# Tuning a minibinder against a corrinoid adenosyltransferase

The target is a corrinoid adenosyltransferase from unclassified Flavobacteriales.

Target sequence: MKIYTKTGDLGKTSIIGKKNIDKHSIRIEAYGTIDELNSYLGLLASCPYTSFQPQKQQILSIQSLLFQIGASLASENNKIPFQSNDIDKIEGFIDQMELSLDSLTSFILPGGDSWSSYAQISRSICRRAERRITELNSTQKIDPNLLKFINRLSDYLFVLARYINKINGVNEVKWNP

Starting binder: MEEMVAAIVAFFDMPPEDARLIVEERLGRSDFSPEERERLRERREYVGRHKLRVIARYVAAQQ

Here is the predicted structure of the unmutated complex.
């Protein structure tokens, strides 16, 4: 009964309404996942290790940018205060930490120090954010530099997890299939 | 080669077709079509130098 009333009376409107709901849900998932990621970065920023102070400052700067990214994703106007050198900065952060790390010849299992594990959890959320923003990009043009930055952020978090284990003397567990 | 491609896909959440092209390039393939070369260029720019270094070392270690 209700199907006929909605389809017959609002057929065109029902189709349009469904498309608008799908777009809105994708956008909510995108900025909602960015907000979730930013909350976990807040946890990481509270890491008490004294040797972590440079990374804490890096994380705080990333959190400020993620807040702006989230606001931009929530707005259909897509006005992003994204600066062109933000990708270079995060790549520089990765390079600096890698100076202390051994080269990888295999993949590694997440784990070790608790704060390394939080970084790996954050990496997983960052990868989900990337998937949500990529999905949104299929229906609404997103600044390519935003996606590049999110992609690099997942690498930053992976390297951060390795770095935390390294500075605490915790050995990595290699994934050997 | 299929095992390496699957590992890269899983670890980096990379499209399988892009991962395959990157692995093939690292293994010495040089006869890519113009379309494949553009796809490689775009993927390499997107993922950046850290990810490419890890992939290169992983592929080399599997030989």
């Amino acid at each position: 009964m209700k199907i006929y009333t909605k389809t017959g009376d609002l057929g065109k409107t029902s189709i349009i309404g469904k498309k608008n709901i799908d777009k809105h849900s994708i956008r909510i998932e995108a900025y909602g996942t960015i907000d979730e990621l930013n909350s976990y970065l807040g946890l990481l920023a509270s890491c008490p290790y004294t040797s972590f102070q440079p990374q804490k400052q890096q994380i705080l700067s990333i959190q400020s940018l993620l807040f702006q990214i989230g606001a931009s994703l929530a707005s259909e106007n897509n006005k992003i205060p994204f600066q062109s050198n933000d990708i270079d900065k995060i790549e520089g952060f990765i390079d600096q930490m890698e100076l202390s790390l051994d080269s990888l010849t295999s993949f590694i299992l997440p784990g070790g120090d608790s704060w390394s594990s939080y970084a790996q959890i954050s990496r997983s959320i960052c990868r989900r954010a990337e998937r949500r923003i990529t999905e949104l990009n299929s229906t609404q043009k997103i600044d390519p530099n935003l996606l590049k930055f999110i992609n690099r952020l997942s690498d930053y978090l992976f390297v951060l997890a390795r770095y935390i284990n390294k500075i605490n003397g915790v050995n990595e567990v290699k994934w050997n299939p | 080669m299929e095992e390496m491609v699957a590992a890269i896909v899983a670890f980096f959440d990379m499209p399988p077709e892009d991962a395959r092209l990157i692995v093939e390039e690292r293994l010495g393939r040089s006869d890519f079509s113009p379309e494949e070369r553009e796809r490689l260029r775009e993927r390499r720019e997107y993922v950046g130098r850290h990810k490419l270094r890890v992939i290169a070392r992983y592929v080399a270690a599997q030989q």

All structures and binding outcomes here are computed, not measured.

## 1. What happens if the binder takes Glu45 to Leu, Val47 to Leu, Arg49 to Ala and Tyr58 to Met?

Predicted affinity is much lower than for the starting design. Leu45 cannot keep glutamate's salt bridge to the target's Lys148, and Ala49 gives up arginine's bridges to the target's Glu91 and Asp95. Leu47 retains a backbone hydrogen bond, and Met58 touches more of the target's loop around Phe107. The lost charge pairs are the likeliest cost.

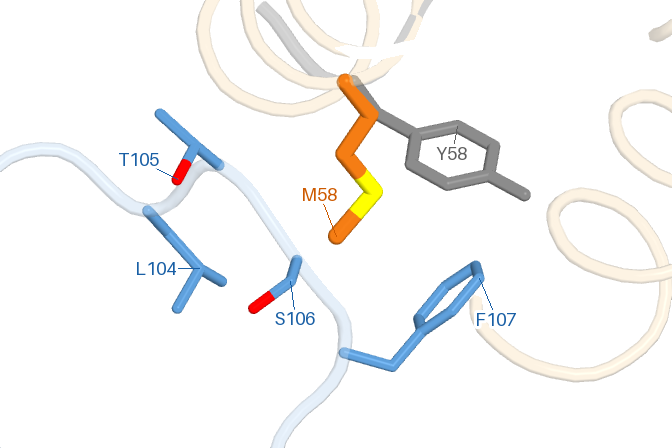
Tyr58 to Met beside the target's Leu104 to Phe107, with the old side chain gray, the new one orange and target residues blue. Here and below, any dashes link polar atoms that lie close in one sampled model; the text follows the consensus of the predictions, so the two can differ.

## 2. How does the binder fare with Ala7 to Leu, Phe12 to Tyr, Arg53 to Glu and Arg57 to Met?

This mutant is far less likely to bind than the start, by the model. Arg53, in the binder's fourth helix, pairs with the target's Asp95 and Glu98; Glu53 instead brings a negative charge near Glu98, which probably repels it. In the first helix, Tyr12 loses phenylalanine's contact with the target's Phe107. Leu7 and Met57 keep the existing partners.

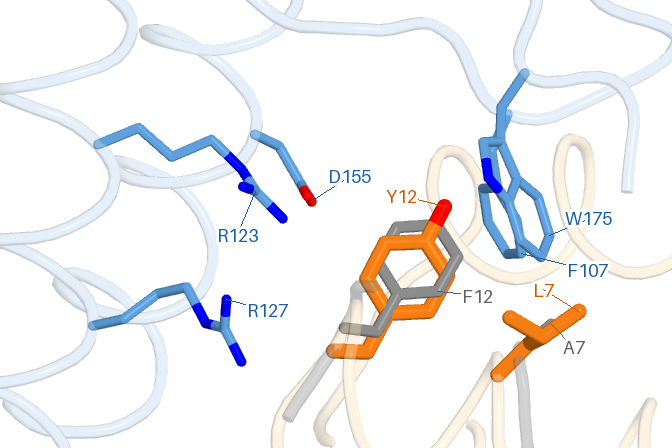
Ala7 to Leu and Phe12 to Tyr near the target's Phe107, Arg123, Arg127 and Trp175.

## 3. What comes of Glu3 to Val, Arg57 to Glu and Tyr58 to Phe?

Predicted affinity falls below that of the start. Position 3 has no lasting target contact either way. Glu57 adds a hydrogen bond to the backbone of the target's Leu104, and Phe58 lies against its Ser106 as well as Phe107. The binder's unchanged Arg53, however, loses its bridge to the target's Asp95, which may outweigh those gains.

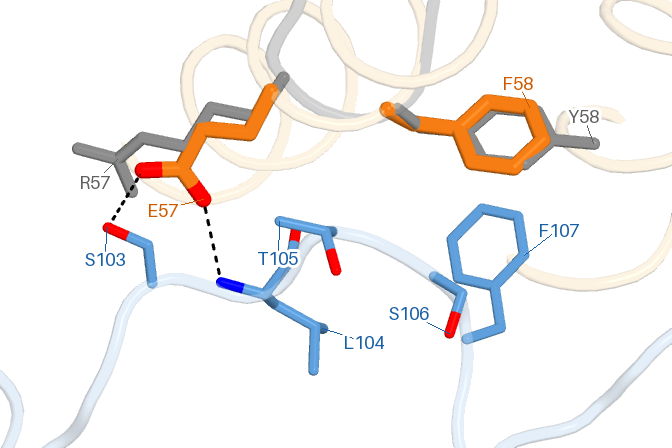
Tyr58 to Phe and Arg57 to Glu along the target's Ser103 to Phe107.

## 4. What do Ala10 to Tyr, Phe11 to Ile and Glu45 to Tyr do?

They leave predicted affinity much lower. The binder's Phe11 rests on the target's Phe107 and Phe158, whereas Ile11 reaches only Phe107 and drops a backbone hydrogen bond to the target's Arg127. Tyr45 replaces the salt bridge to the target's Lys148 with a neutral hydrogen bond, and Tyr10 adds no contact. Both packing and charge pairing seem to suffer.

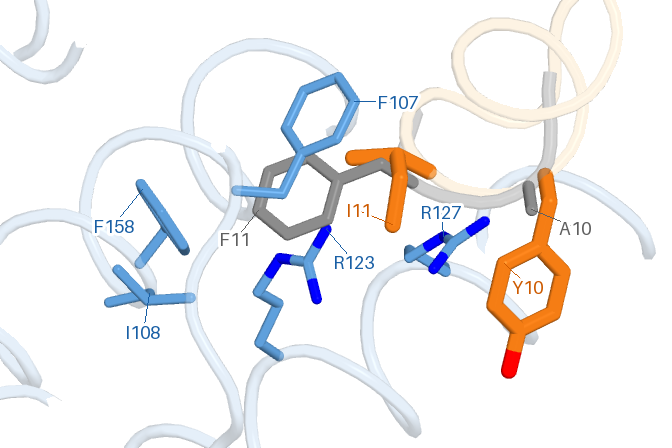
Phe11 to Ile and Ala10 to Tyr near the target's Phe107, Arg123, Arg127 and Phe158.

## 5. Where do Asp13 to Glu, Arg49 to His, Lys51 to Tyr and Arg57 to Tyr lead?

By the model, binding becomes far less likely. The mutant cannot be placed reliably, so only the old contacts offer clues. The binder's Arg49 and Lys51 bridge to the target's Glu91, Asp95 and Asp155, and largely uncharged replacements probably cannot satisfy that acidic surface.

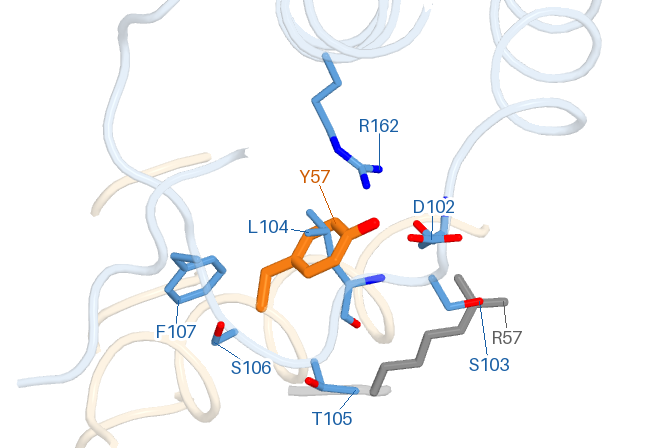
Arg57 to Tyr, overlaid on the earlier pose, beside the target's Asp102 to Phe107.

## 6. How do Arg49 to Ile, Lys51 to Arg and Tyr58 to Arg compare with the start?

Predicted affinity is far lower, and the binding pose is uncertain. Ile49 cannot form arginine's salt bridges, and Arg58 puts a charge where a ring lay on the target's Phe107. Arg51 preserves the positive charge that paired with the target's Asp155, though its own effect cannot be separated.

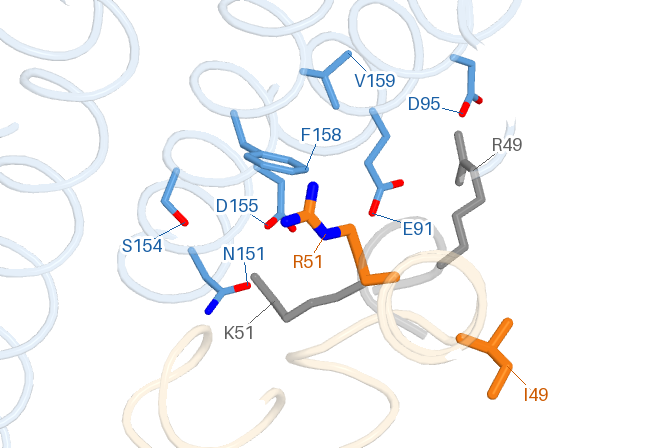
Lys51 to Arg and Arg49 to Ile, overlaid on the earlier pose, near the target's Glu91, Asp95 and Asp155.

## 7. What follows from Glu45 to Asp, Lys51 to Asp and Tyr58 to Ile?

The mutant is much less likely to bind, by the model, which finds no dependable pose. Asp51 would face the target's Asp155 with a like charge where lysine made a salt bridge. The shorter Asp45 may also struggle to reach the target's Lys148, and Ile58 has no ring to offer its Phe107.

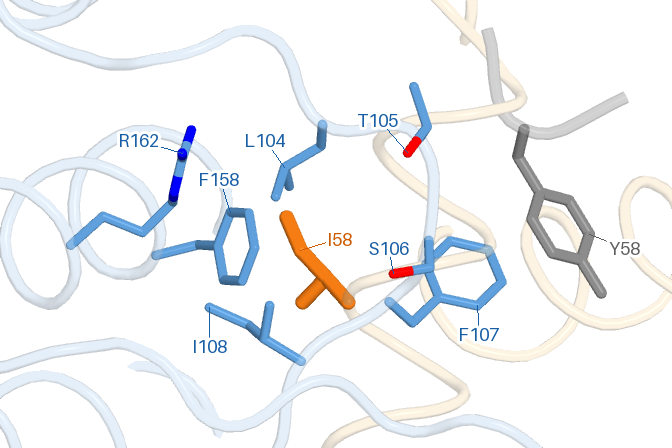
Tyr58 to Ile, overlaid on the earlier pose, near the target's Leu104, Phe107 and Phe158.

## 8. What is the effect of Phe11 to Gln, Asp13 to Phe, Arg53 to His and Arg57 to Leu?

Predicted affinity is lower. Polar Gln11 hydrogen-bonds to the target's Arg127 but leaves its Phe107 and Phe158. Phe13, in a binder loop, trades a salt bridge with the target's Arg131 for packing. His53 abandons the target's Asp95 and Glu98 for the Leu104 backbone, while Leu57 shifts along that same loop. The new contacts apparently do not repay the old.

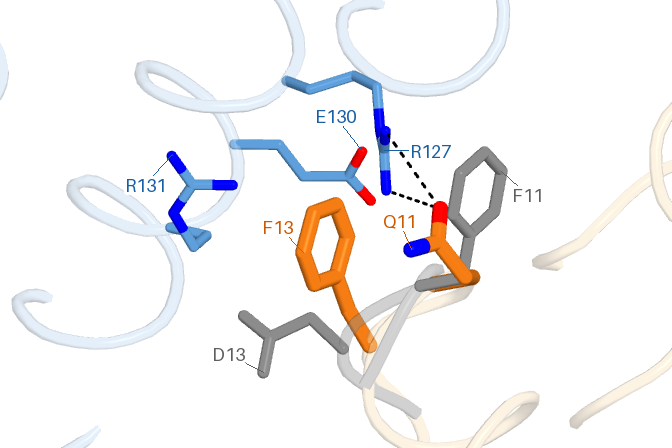
Phe11 to Gln and Asp13 to Phe, with the old binder overlaid on the new pose, near the target's Arg127, Glu130 and Arg131.

## 9. What happens with Glu38 to Ala, Tyr46 to Glu and Val47 to Ser?

Binding is far less likely, by the model. Tyr46, in the binder's third helix, hydrogen-bonds to the target's Glu130 and nestles against its Leu147, Lys148 and Asn151. Glu46 keeps only a backbone bond to the target's Arg152, and Ser47 loses valine's equivalent bond. Position 38 makes no steady contact, so losing the tyrosine plausibly matters most.

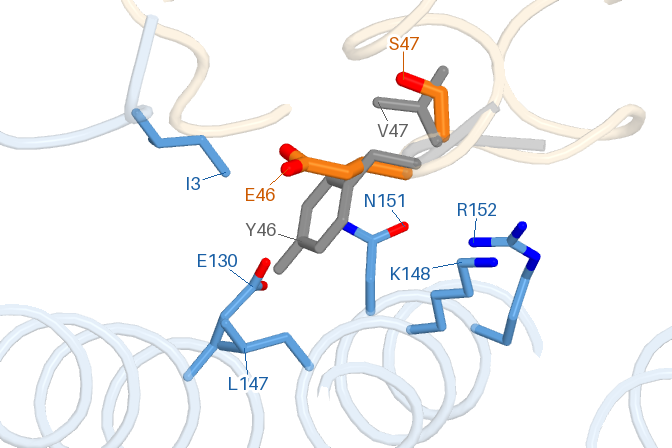
Tyr46 to Glu and Val47 to Ser near the target's Glu130, Leu147, Lys148, Asn151 and Arg152.

## 10. What comes of Glu42 to Ala, His50 to Trp and Tyr58 to Phe?

Predicted affinity is higher, and this mutant replaces the start as the best design so far. Like histidine, Trp50 sits against the target's Ile94, Glu98, Phe158 and Val159 and hydrogen-bonds to Glu98, but its larger ring also reaches Asp155. Phe58 spreads along the target's Leu104 to Phe107, and the binder's Val54 now meets Leu104. Position 42 makes no steady contact.

Fuller packing probably explains the gain. Phe58 also appeared in mutant 3, which makes Trp50 the likelier source, though nothing isolates it. All three mutations carry forward.

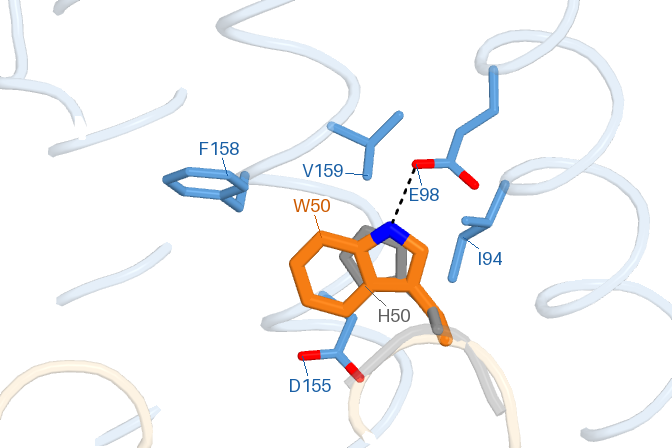
His50 to Trp among the target's Ile94, Glu98, Asp155, Phe158 and Val159.

## 11. How does this design respond to Ala7 to Glu, Phe11 to Lys, Phe12 to Tyr and Arg57 to Ala?

Its predicted affinity drops. Lys11 loses the target's Phe158 and brings a positive charge near its Arg123 and Arg127. Ala57 only grazes the target, and the binder's Phe58 slips off the target's Leu104 and Thr105. Glu7 gains the target's Trp175 and Tyr12 its Phe107, seemingly too little to compensate.

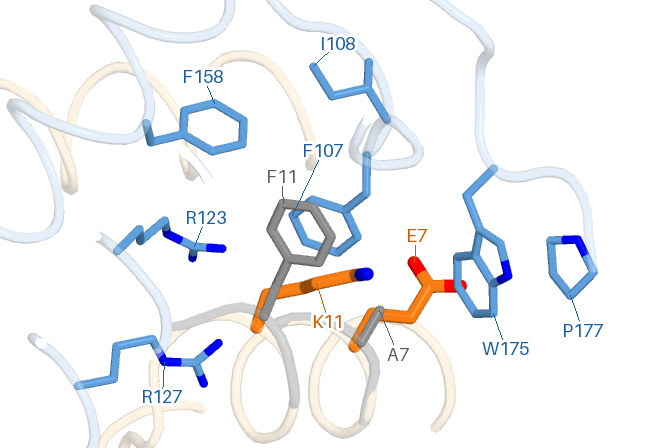
Phe11 to Lys and Ala7 to Glu near the target's Phe107, Arg123, Arg127, Phe158 and Trp175.

## 12. What do Phe11 to Tyr, Lys51 to Gly and Phe58 to Met do?

By the model, this mutant is far less likely to bind than the best design so far, and its placement is unreliable. Gly51 has no side chain to pair with the target's Asp155 and may loosen the binder's fourth helix. Tyr11 adds a hydroxyl at a hydrophobic contact, and Met58 removes the ring lying along the target's loop.

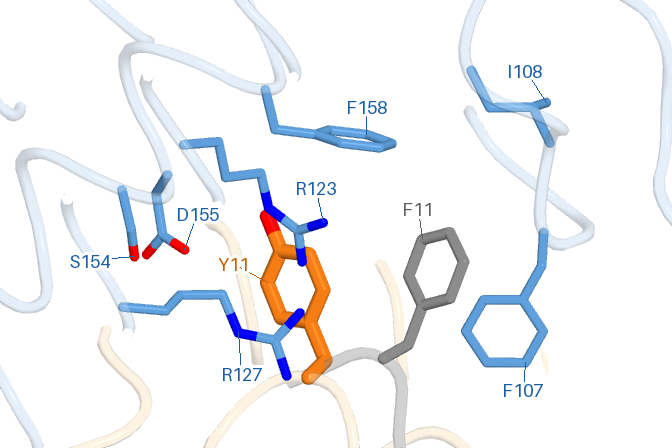
Phe11 to Tyr, overlaid on the earlier pose, near the target's Phe107, Arg123, Asp155 and Phe158.

## 13. Where do Ala7 to Leu, Glu45 to Ile, Gly48 to Met and Phe58 to Thr lead?

Predicted affinity ends up much lower, with no trustworthy pose. Ile45 cannot bridge to the target's Lys148, and small Thr58 is unlikely to span its Leu104 to Phe107. Replacing Gly48 may also strain the binder loop between the third and fourth helices.

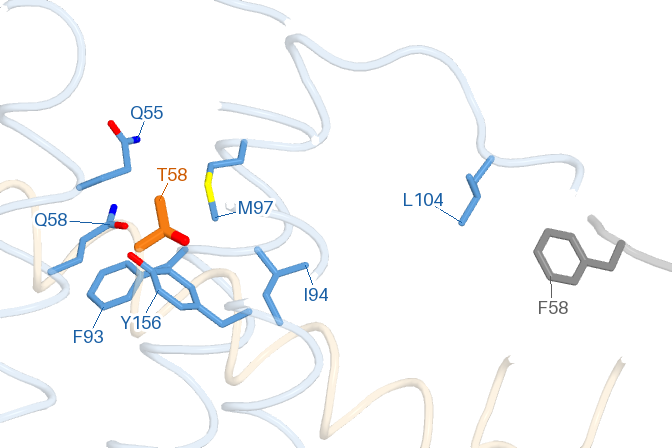
Phe58 to Thr, overlaid on the earlier pose, with the target's Phe93, Ile94, Met97 and Leu104.

## 14. What is the effect of Ala10 to Leu, Asp13 to Leu and Glu45 to Tyr?

The model makes binding far less likely. Leu13 and Tyr45 still touch the target's Arg131 and Lys148, respectively, but the salt bridges are gone. Leu10 keeps only alanine's backbone bond to the target's Arg127, while the binder's Phe11 loses its own. These basic target residues appear to prefer acidic partners over mere packing.

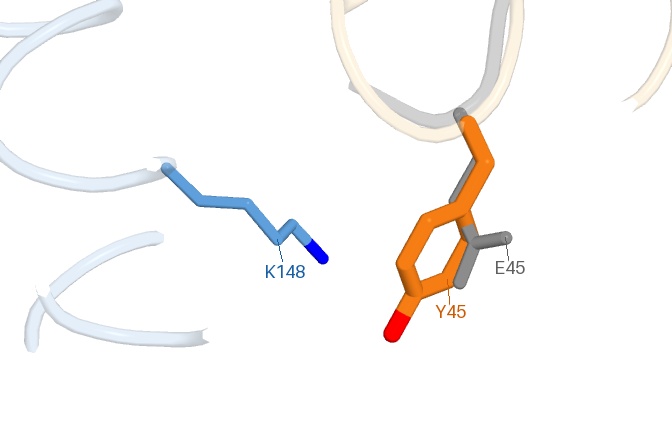
Glu45 to Tyr beside the target's Lys148.

## 15. What follows from Arg49 to Phe, Lys51 to Gln and Arg53 to Asn?

Predicted affinity is far lower, and no pose is convincing. The original binder residues bridge to the target's Glu91, Asp95, Glu98 and Asp155. Glutamine and asparagine can hydrogen-bond, but none of the replacements is charged, which probably leaves that acidic stretch without adequate partners.

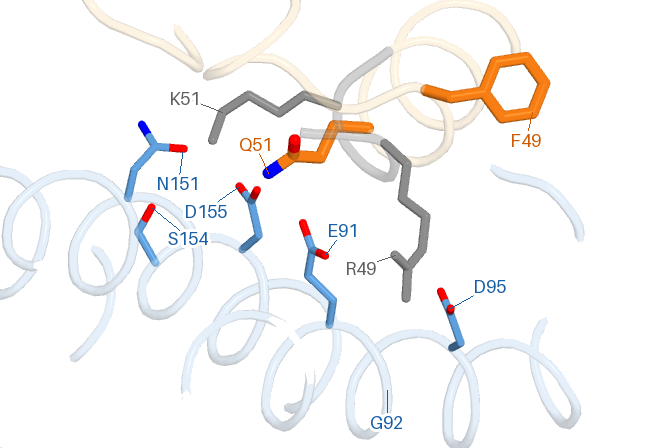
Arg49 to Phe and Lys51 to Gln, overlaid on the earlier pose, near the target's Glu91, Asp95, Asn151 and Asp155.

## 16. How does the binder fare with Ala7 to Gly, Phe11 to Leu, Lys51 to Arg and Arg57 to Asp?

It is more likely to bind, by the model, and becomes the best design so far, with all four mutations kept. Leu11 holds both the target's Phe107 and Phe158, unlike Ile, Gln or Lys there. Arg51 keeps the bridge to the target's Asp155 and moves its hydrogen bond from Asn151 to Ser154. The binder's Asp13 gains a bridge to the target's Arg127.

Gly7 and Asp57 only brush the target, and positions 11 and 45 each lose a backbone bond, so the contacts explain the gain only partly. Arg51's presence here suggests that mutant 6 suffered from its other mutations.

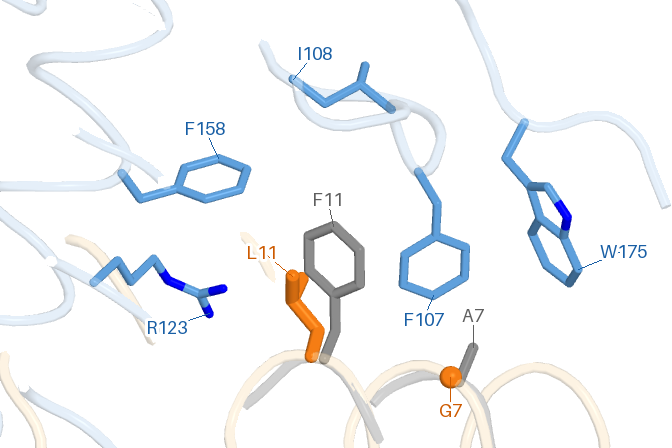
Phe11 to Leu and Ala7 to Gly near the target's Phe107, Arg123, Phe158 and Trp175.

## 17. What happens with Tyr46 to Phe, Arg49 to Met, Asp57 to Glu and Phe58 to Glu?

Predicted affinity falls far below the best design so far, and the pose is unresolved. Phe46 lacks the hydroxyl for bonding to the target's Glu130, Met49 lacks the charge for its Glu91 and Asp95, and Glu58 puts an acid where a ring met its Phe107. Any of these could contribute.

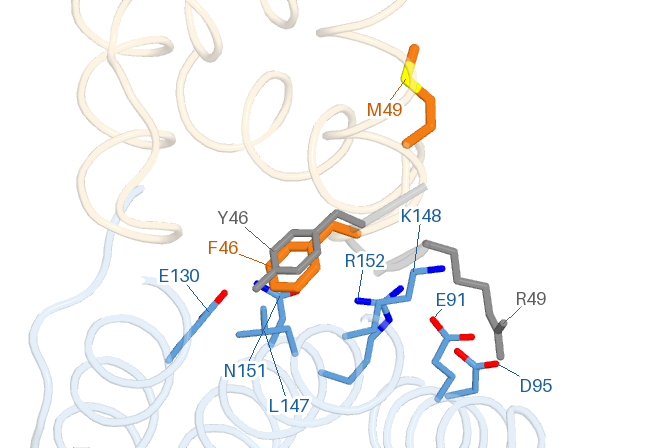
Tyr46 to Phe and Arg49 to Met, overlaid on the earlier pose, near the target's Glu91, Asp95, Glu130 and Lys148.

## 18. What comes of Val47 to Asp, Gly48 to Gln, Arg49 to Glu and Arg51 to Pro?

This mutant is much less likely to bind, by the model, and has no reliable pose. Glu49 reverses the charge facing the target's Glu91 and Asp95. Pro51 removes the partner of the target's Asp155 and may distort the binder's helix, just after the altered loop.

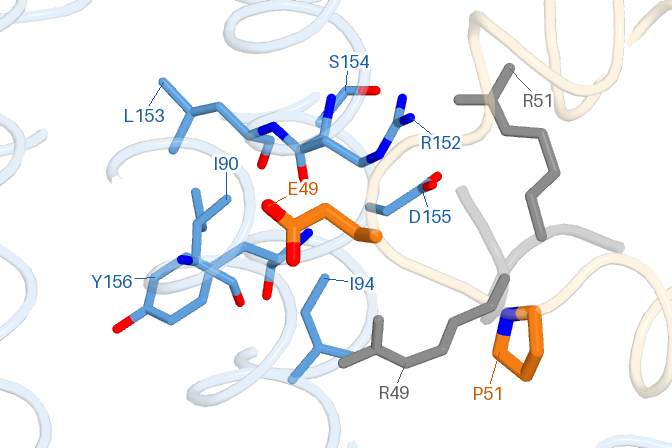
Arg49 to Glu and Arg51 to Pro, overlaid on the earlier pose, with the target's Ile94, Arg152, Ser154 and Asp155.

## What the predictions favor

Mutant 16 is the best design overall, with higher predicted affinity than the start and a confidently modelled interface.

Final binder: MEEMVAGIVALFDMPPEDARLIVEERLGRSDFSPEERERLRARREYVGRWRLRVIADFVAAQQ

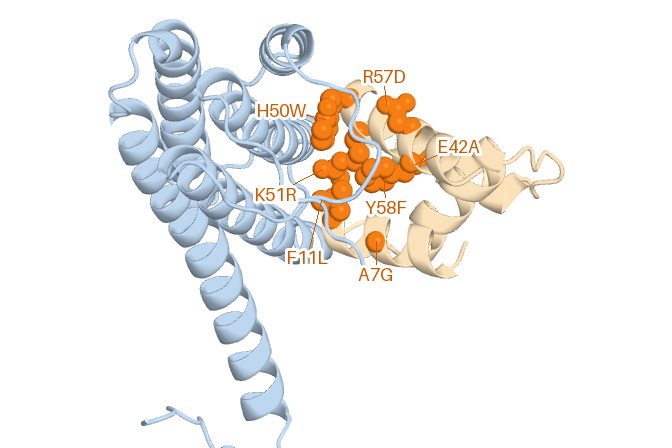
The final complex, with the target pale blue, the binder pale orange and side chains that differ from the start as orange spheres.

Because mutations always came in groups, these preferences are inferences. The predictions favor matched charges: binder arginines at 49 and 53 for the target's Glu91, Asp95 and Glu98, and arginine or lysine at 51 for its Asp155. The binder's Asp13 suits the target's Arg127 and Arg131, and its Glu45 suits the target's Lys148.

They also favor well-fitted packing. Trp50 covers the target's Ile94, Phe158 and Val159, while leucine or phenylalanine at 11 reaches its Phe107 and Phe158. Phe58 follows the target's loop from Leu104 to Phe107, and Tyr46 combines packing with a hydrogen bond to the target's Glu130.

The changes to avoid are neutralizing or reversing those charges, removing the rings at 46 and 58, and placing polar side chains at 11.